The target is the bacterial ribonuclease VapC: MKYLLDTNIVAYIIKKRPLEVLHKLQSLDWTEIAISSIVVAELWYGVEKSQLKEQNKTALEAFLRPFTVLDFDTQAAEAYASIRADLESKGKIIGANDLLISAHALSHGLILVTNNTKEFDRVGGLQIENWITNE

The starting binder is an antibody Fv: VH: QVQLQESGPGLVKPSQTLSLTCSFSGFSLSTDKIGVGWIRQPSGKGLEWLAHILWNDDKSYNPSLKSRLTISKDTSKNQVSLKITSVTAADTAVYFCAHLQYRFGKFDYWGQGTLVTVSS VL: DIQMTQSTSSLSASVGDRVTITCRASQSILYFLNWYQQKPGKAVKLLIYVALFLHSGVPSRFSGSGSGTDYTLTISSLQQEDFATYFCQQAFNTPPTFGQGTKLEIK

Predicted structure:
Amino acid sequence: MKYLLDTNIVAYIIKKRPLEVLHKLQSLDWTEIAISSIVVAELWYGVEKSQLKEQNKTALEAFLRPFTVLDFDTQAAEAYASIRADLESKGKIIGANDLLISAHALSHGLILVTNNTKEFDRVGGLQIENWITNE
Amino acid sequence: QVQLQESGPGLVKPSQTLSLTCSFSGFSLSTDKIGVGWIRQPSGKGLEWLAHILWNDDKSYNPSLKSRLTISKDTSKNQVSLKITSVTAADTAVYFCAHLQYRFGKFDYWGQGTLVTVSS
Amino acid sequence: DIQMTQSTSSLSASVGDRVTITCRASQSILYFLNWYQQKPGKAVKLLIYVALFLHSGVPSRFSGSGSGTDYTLTISSLQQEDFATYFCQQAFNTPPTFGQGTKLEIK
């Protein structure tokens, strides 16, 4: 287990299936790629809000199938508390779900894959990759 | 090495129940994200998915045939069974079982198929 | 249900030719497409999955491409053992559905 995907990159991949991500996946063992249950919750919420619920549900189910969904465990909860306290003491708090996702990645030694690097860069020790090239 | 083999009655009379068994080796149906599916092919026609059963006992059926289909597994015997009730001539086909890698929705290993003829 | 259409039912080609076989879905399937090869008296074989990825043991002359609703299987230099019927299958939703098949014949 090496990578954890964030919500925005998953949503982008579902909609666009960009070739750069597919090429990256060809080089990897798919069992090393996880999606946090926190990300899954955000994605299902997006489906429930959408005008195209059945279409988006089907797309999300298909997307999640190849990857491992990693449950947010007590190890991640301990990391969350530490990271939250540290960021609050520095006045650099990030979004609530982004904090949970950061803690999940950090507690398991995973690289967070995201196209929203500015927010996540505030979390000390978090390794970040962006698999999407912005042209 | 993954191998699957279908067995069935060969000939079935209309209105009877068709029972098929898939015996397999080289994998376990208790392995995460693995399943076994049934696909049929009428003579000179395409492939029609019938049903599959997953490692966690989740079952899915072709909606056009759902009321007539029952799929089950015996993990200890490495077997999957399919029953089709109330058969007609339209059920005459070669029946395949296949290893399903659920992560990709792919049927990556197939049996040789068994011909079933529905005739009076 | 997602309808898969292979508009060409039969295609003639010679050894060494470059061959393309097309498949169209009734809605976008987001690369969730698999290709299969069937020969008489033989087990069906998976060739390509997720539109692009070569299944283990499949020769590199086979490749897949496409997006959205339109997908292709390409054989870059046709061999004698490649004469067979080819099926696409969507893996986007349940029920999984197959194209009608394209028979590749020697000529």
């Amino acid at each position: 287990m090496k990578y954890l995907l964030d919500t925005n990159i998953v949503a982008y991949i579902i909609k666009k299936r960009p070739l750069e991500v597919l090429h990256k996946l060809q080089s990897l063992d798919w069992t090393e790629i996880a999606i946090s249950s926190i990300v899954v919750a955000e994605l299902w919420y997006g489906v429930e809000k959408s005008q195209l619920k059945e279409q988006n549900k089907t797309a999300l189910e298909a997307f999640l199938r190849p990857f491992t969904v990693l449950d947010f465990d007590t190890q991640a909860a301990e990391a969350y508390a530490s990271i939250r306290a540290d960021l609050e003491s520095k006045g650099k708090i990030i979004g609530a779900n982004d904090l949970l996702i950061s803690a999940h990645a950090l507690s398991h030694g995973l690289i967070l894959v995201t196209n929203n690097t500015k927010e996540f860069d505030r979390v000390g020790g978090l390794q970040i990759e962006n698999w999407i090239t912005n042209e | 090495q993954v191998q699957l083999q279908e067995s069935g009655p060969g000939l079935v009379k209309p209105s009877q129940t068709l029972s098929l068994t898939c015996s397999f080796s080289g994998f376990s149906l208790s392995t995460d994200k693995i399943g076994v599916g049934w696909i049929r092919q009428p003579s000179g026609k395409g492939l029609e998915w019938l049903a599959h059963i997953l490692w966690n006992d989740d079952k899915s059926y072709n909606p056009s045939l759902k009321s007539r289909l029952t799929i089950s597994k015996d993990t200890s015997k490495n077997q999957v069974s399919l029953k089709i009730t109330s058969v007609t001539a339209a059920d005459t086909a070669v029946y395949f079982c296949a290893h399903l890698q659920y992560r990709f929705g792919k049927f990556d290993y197939w049996g040789q198929g068994t011909l079933v003829t529905v005739s009076s | 249900d997602i309808q898969m259409t292979q508009s060409t039912s039969s295609l003639s080609a010679s050894v060494g030719d470059r061959v393309t076989i097309t498949c169209r879905a009734s809605q976008s399937i987001l690369y969730f497409l698999n290709w299969y090869q069937q020969k008489p008296g033989k087990a069906v074989k998976l060739l390509i999955y997720v539109a692009l990825f070569l299944h283990s043991g499949v020769p590199s002359r086979f490749s897949g491409s496409g997006s959205g609703t339109d997908y292709t299987l390409t054989i870059s230099s046709l061999q004698q053992e490649d004469f067979a019927t080819y099926f696409c299958q969507q893996a986007f939703n349940t029920p999984p559905t197959f194209g009608q098949g394209t028979k590749l014949e020697i000529k």

The site is a largely helical surface where the target's hydrophobic L22, W30, A62 and F63 lie alongside polar Q26, charged R65 and the loop residue P66. Binder residues are marked VH or VL, unmarked residues belong to the target, and numbering is sequential along each chain. All structures and binding effects here are computed, not measured.

## Step 1: VH R103I

Problem: What does VH R103I, in CDR-H3, do to binding?

Solution: It gives a predicted loss. The arginine packs against P66 and hydrogen-bonds to its backbone. Isoleucine's side chain cannot form that bond, a possible cause, though the variant cannot be placed reliably.

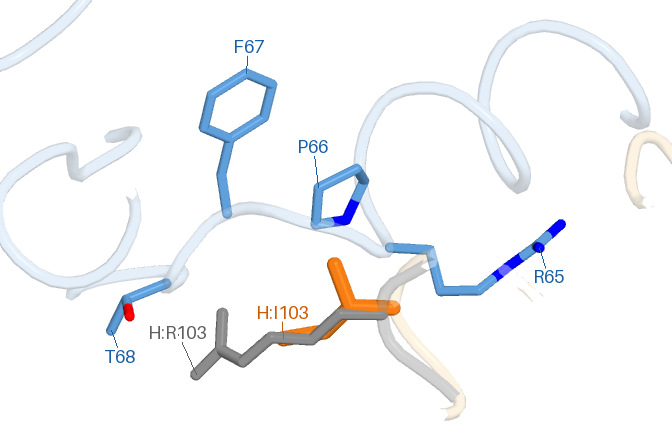
VH R103I overlaid on the earlier pose near R65 and P66, with the old side chain gray, the new one orange and target residues blue. The close-ups each come from a single predicted structure, whose polar contacts are dashed; some don't hold up in repeat predictions, and the text doesn't count them.

## Step 2: VH R103E

Problem: How does a charge reversal, VH R103E, fare?

Solution: It comes out behind in the prediction. Its pose is uncertain, but glutamate also lacks a side-chain donor for the P66 backbone.

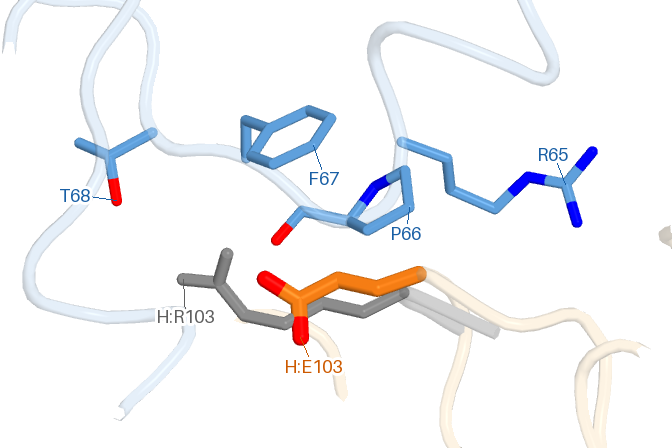
VH R103E overlaid on the earlier pose, beside R65, P66, F67 and T68.

## Step 3: VL V50D

Problem: What follows from VL V50D in CDR-L2?

Solution: The mutation is predicted to diminish binding. Valine has no consistent target contact and the variant has no dependable pose, so contacts leave this unexplained.

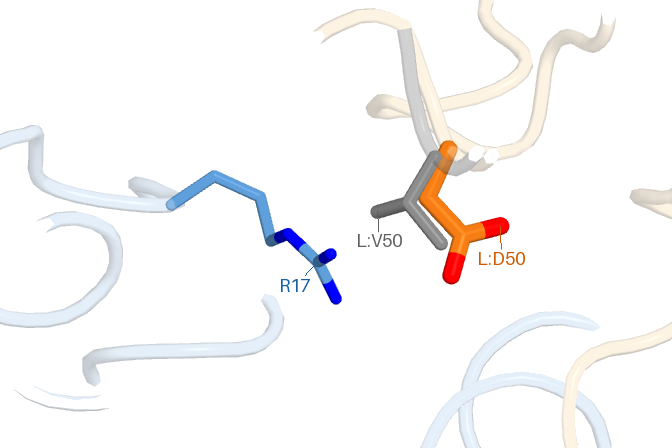
VL V50D overlaid on the earlier pose, with R17.

## Step 4: VH F104I

Problem: How does VH F104I, in CDR-H3, compare with the working design?

Solution: It is inferior by the score. Phenylalanine rests against W30 and P66, whose rings may suit a flat aromatic partner better than a branched one. Where isoleucine sits is unresolved.

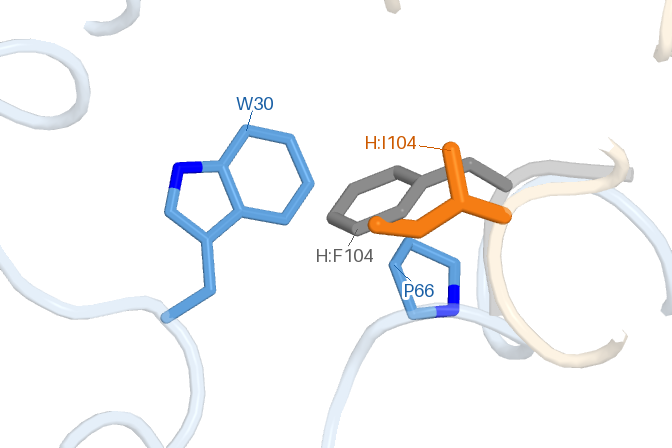
VH F104I with W30 and P66.

## Step 5: VL Y31L

Problem: What is the effect of VL Y31L in CDR-L1?

Solution: The modelled interface deteriorates. Tyrosine lies against R17 and L22, but without a trustworthy pose it is unclear what leucine gives up.

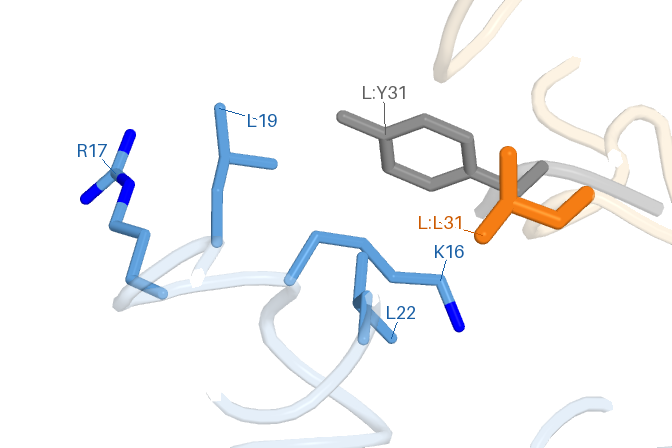
VL Y31L with K16, R17, L19 and L22.

## Step 6: VL F92M

Problem: Where does VL F92M, in CDR-L3, rank?

Solution: It is about level in the prediction, so the start remains the working design. Phenylalanine covers T58, A59 and A62. Methionine might offer similar hydrophobic cover, although its placement is uncertain.

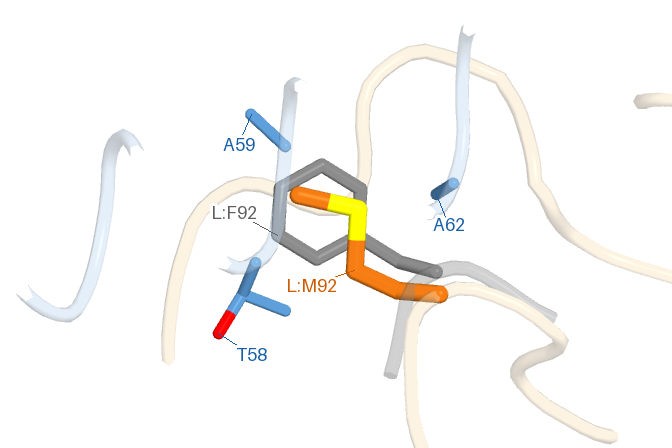
VL F92M with T58, A59 and A62.

## Step 7: VL Y31V

Problem: What happens with VL Y31V in CDR-L1?

Solution: It brings a large predicted gain and becomes the working design. Valine keeps tyrosine's contact with L22 and exchanges R17 for P18. Its beta-branched shape may fit this nonpolar patch in a way leucine's does not.

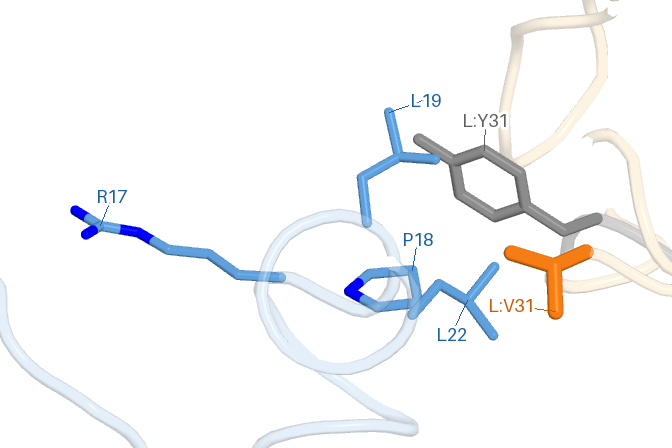
VL Y31V with R17, P18, L19 and L22.

## Step 8: VL A91W

Problem: How does the design respond to VL A91W in CDR-L3?

Solution: The variant falls behind in the prediction. The backbone hydrogen bond to R65 persists and tryptophan adds packing there, but VL F53 loses touch with L25. The extra bulk may shift the binder.

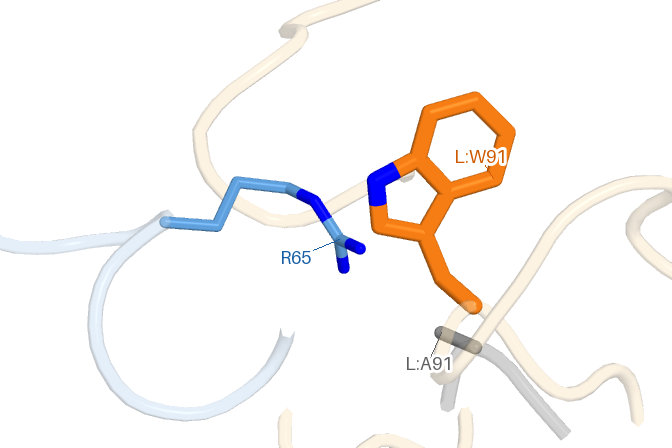
VL A91W with R65.

## Step 9: VL V31W

Problem: What does VL V31W, in CDR-L1, change?

Solution: Predicted binding holds steady, and valine stays. Tryptophan retains L22 and trades P18 for I13 and R17. Elsewhere, VL S28 hydrogen-bonds to R17, the VH Y102 backbone bonds to R65, and VL F32 reaches P66. Added contacts need not bring a gain, and size alone cannot explain this position.

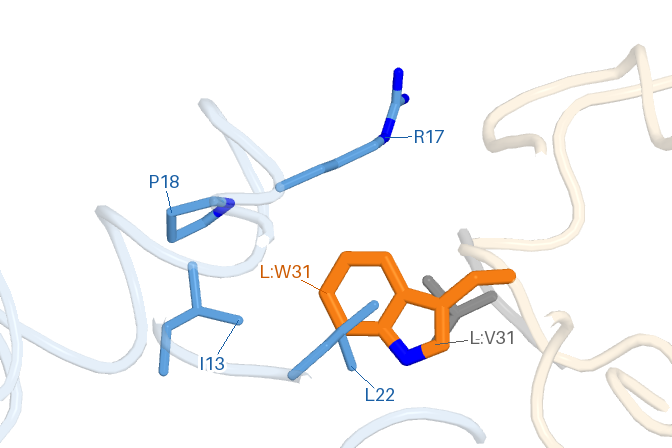
VL V31W with I13, R17, P18 and L22.

## Step 10: VL F53K

Problem: What comes of VL F53K in CDR-L2?

Solution: It is predicted to boost binding and is kept. Phenylalanine contacts L22, L25, Q26 and W30. Lysine still lies along Q26 and W30, and it hydrogen-bonds to the backbones of Q26 and L28. Pairing its amino group with these carbonyls plausibly outweighs the lost packing, which includes VL L30 against A59.

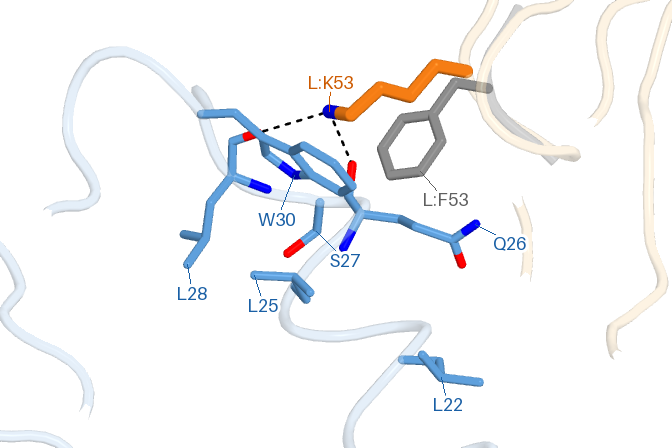
VL F53K with L22, L25, Q26, L28 and W30.

## Step 11: VH R103D

Problem: How does VH R103D, in CDR-H3, turn out?

Solution: The result is a large predicted loss. Aspartate still touches P66 but lacks arginine's bond to its backbone. VL L30 also leaves R17, while VL F32 gains W30. As with isoleucine and glutamate, the missing donor or positive charge may be responsible.

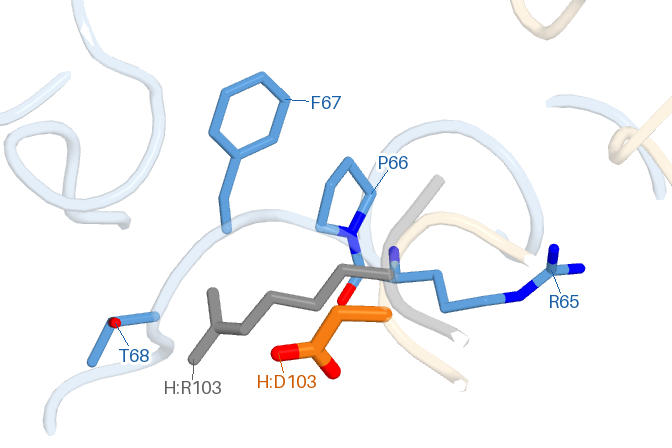
VH R103D with R65, P66, F67 and T68.

## Step 12: VL L52T

Problem: What does VL L52T do in CDR-L2?

Solution: The modelled interface improves, and the mutation carries forward. Leucine only leans on Q26, whereas threonine hydrogen-bonds to it, probably a better match for this polar residue. VL F32 also picks up contact with W30.

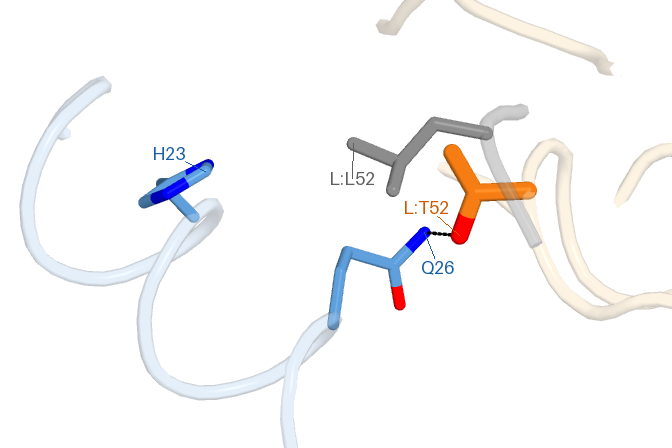
VL L52T with H23 and Q26.

## Step 13: VL P96Y

Problem: How does VL P96Y, in CDR-L3, affect the prediction?

Solution: It roughly ties by the score and is not kept. Neither proline nor tyrosine steadily engages the target, and new packing of VL N93 against T58 brings no evident benefit.

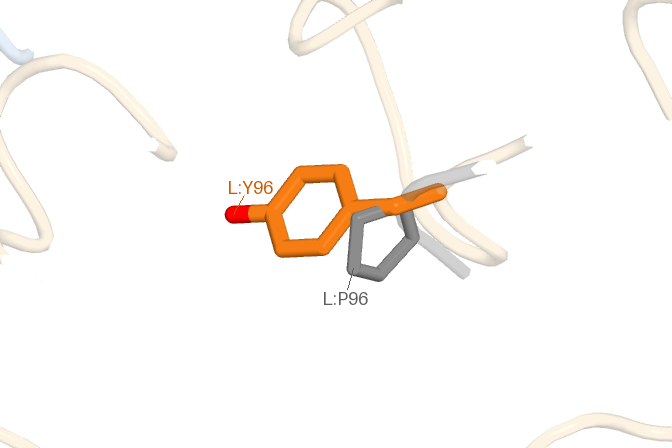
VL P96Y, with no target residue close enough to draw.

## Step 14: VH Q101D

Problem: What results from VH Q101D in CDR-H3?

Solution: It comes out ahead in the prediction and joins the working design. Neither residue holds a target contact. Meanwhile, VH R103 loses its bond and packing with P66, and VL F32 leaves W30. The contacts do not explain the gain, though altered loop shape or charge might.

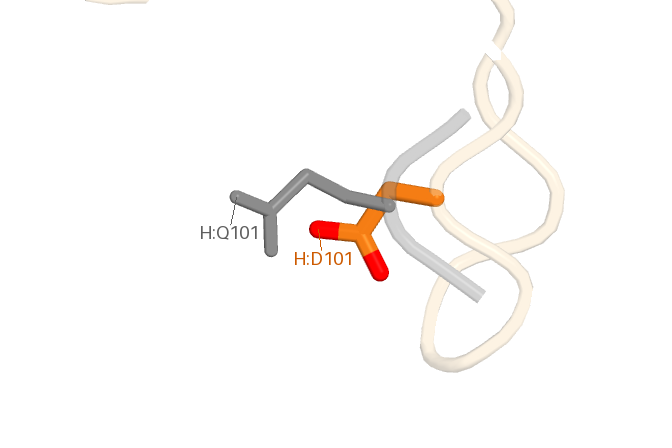
VH Q101D, with no target residue within drawing range.

## Step 15: VH Y102W

Problem: How does VH Y102W, in CDR-H3, compare?

Solution: Predicted binding is essentially unchanged, so tyrosine stays. Either ring lies against R65, and the variant's added backbone hydrogen bond to that residue makes no clear difference.

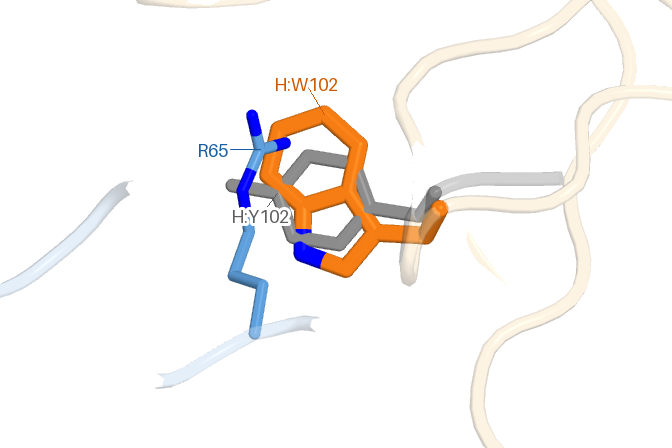
VH Y102W with R65.

## What the predictions favor

The best design overall combines VL Y31V, VL L52T, VL F53K and VH Q101D, and is far superior to the start by the score: VH: QVQLQESGPGLVKPSQTLSLTCSFSGFSLSTDKIGVGWIRQPSGKGLEWLAHILWNDDKSYNPSLKSRLTISKDTSKNQVSLKITSVTAADTAVYFCAHLDYRFGKFDYWGQGTLVTVSS VL: DIQMTQSTSSLSASVGDRVTITCRASQSILVFLNWYQQKPGKAVKLLIYVATKLHSGVPSRFSGSGSGTDYTLTISSLQQEDFATYFCQQAFNTPPTFGQGTKLEIK

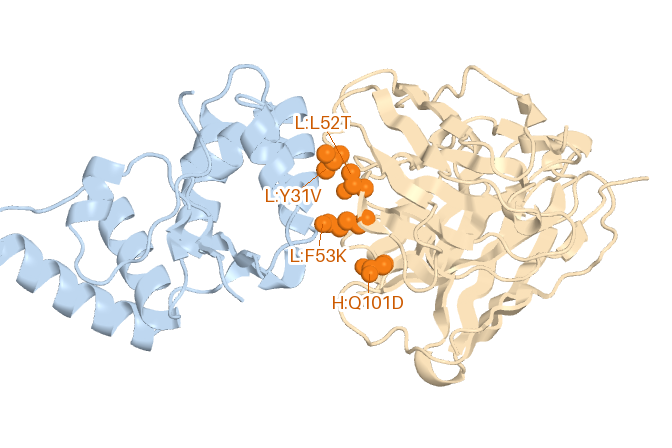
The final complex, with the target pale blue, the binder pale orange and side chains that differ from the start as orange spheres.

In this confidently modelled interface, aromatic rings cover much of the site. VH F104 meets W30 and P66, VL F32 meets A62, F63 and P66, and VH Y102 lies against R65. VL F92 covers T58, A59 and A62, with methionine ranking similarly. VL L30 touches I14, and VL V31 sits against L22 and Q26. At VL 31, the predictions favor valine or tryptophan over tyrosine or leucine.

Around Q26 they favor hydrogen-bonding side chains: threonine at VL 52, and lysine at VL 53 to reach the Q26 and L28 backbones. The backbones of VL V50 and VL A91 add bonds to Q26 and R65, respectively. Aspartate is preferred to glutamine at VH 101 despite making no steady contact.

The predictions argue against aspartate at VL 50, tryptophan at VL 91 and isoleucine at VH 104. They also favor arginine over isoleucine or an acidic residue at VH 103, although those comparisons come from designs in which the arginine still contacts P66.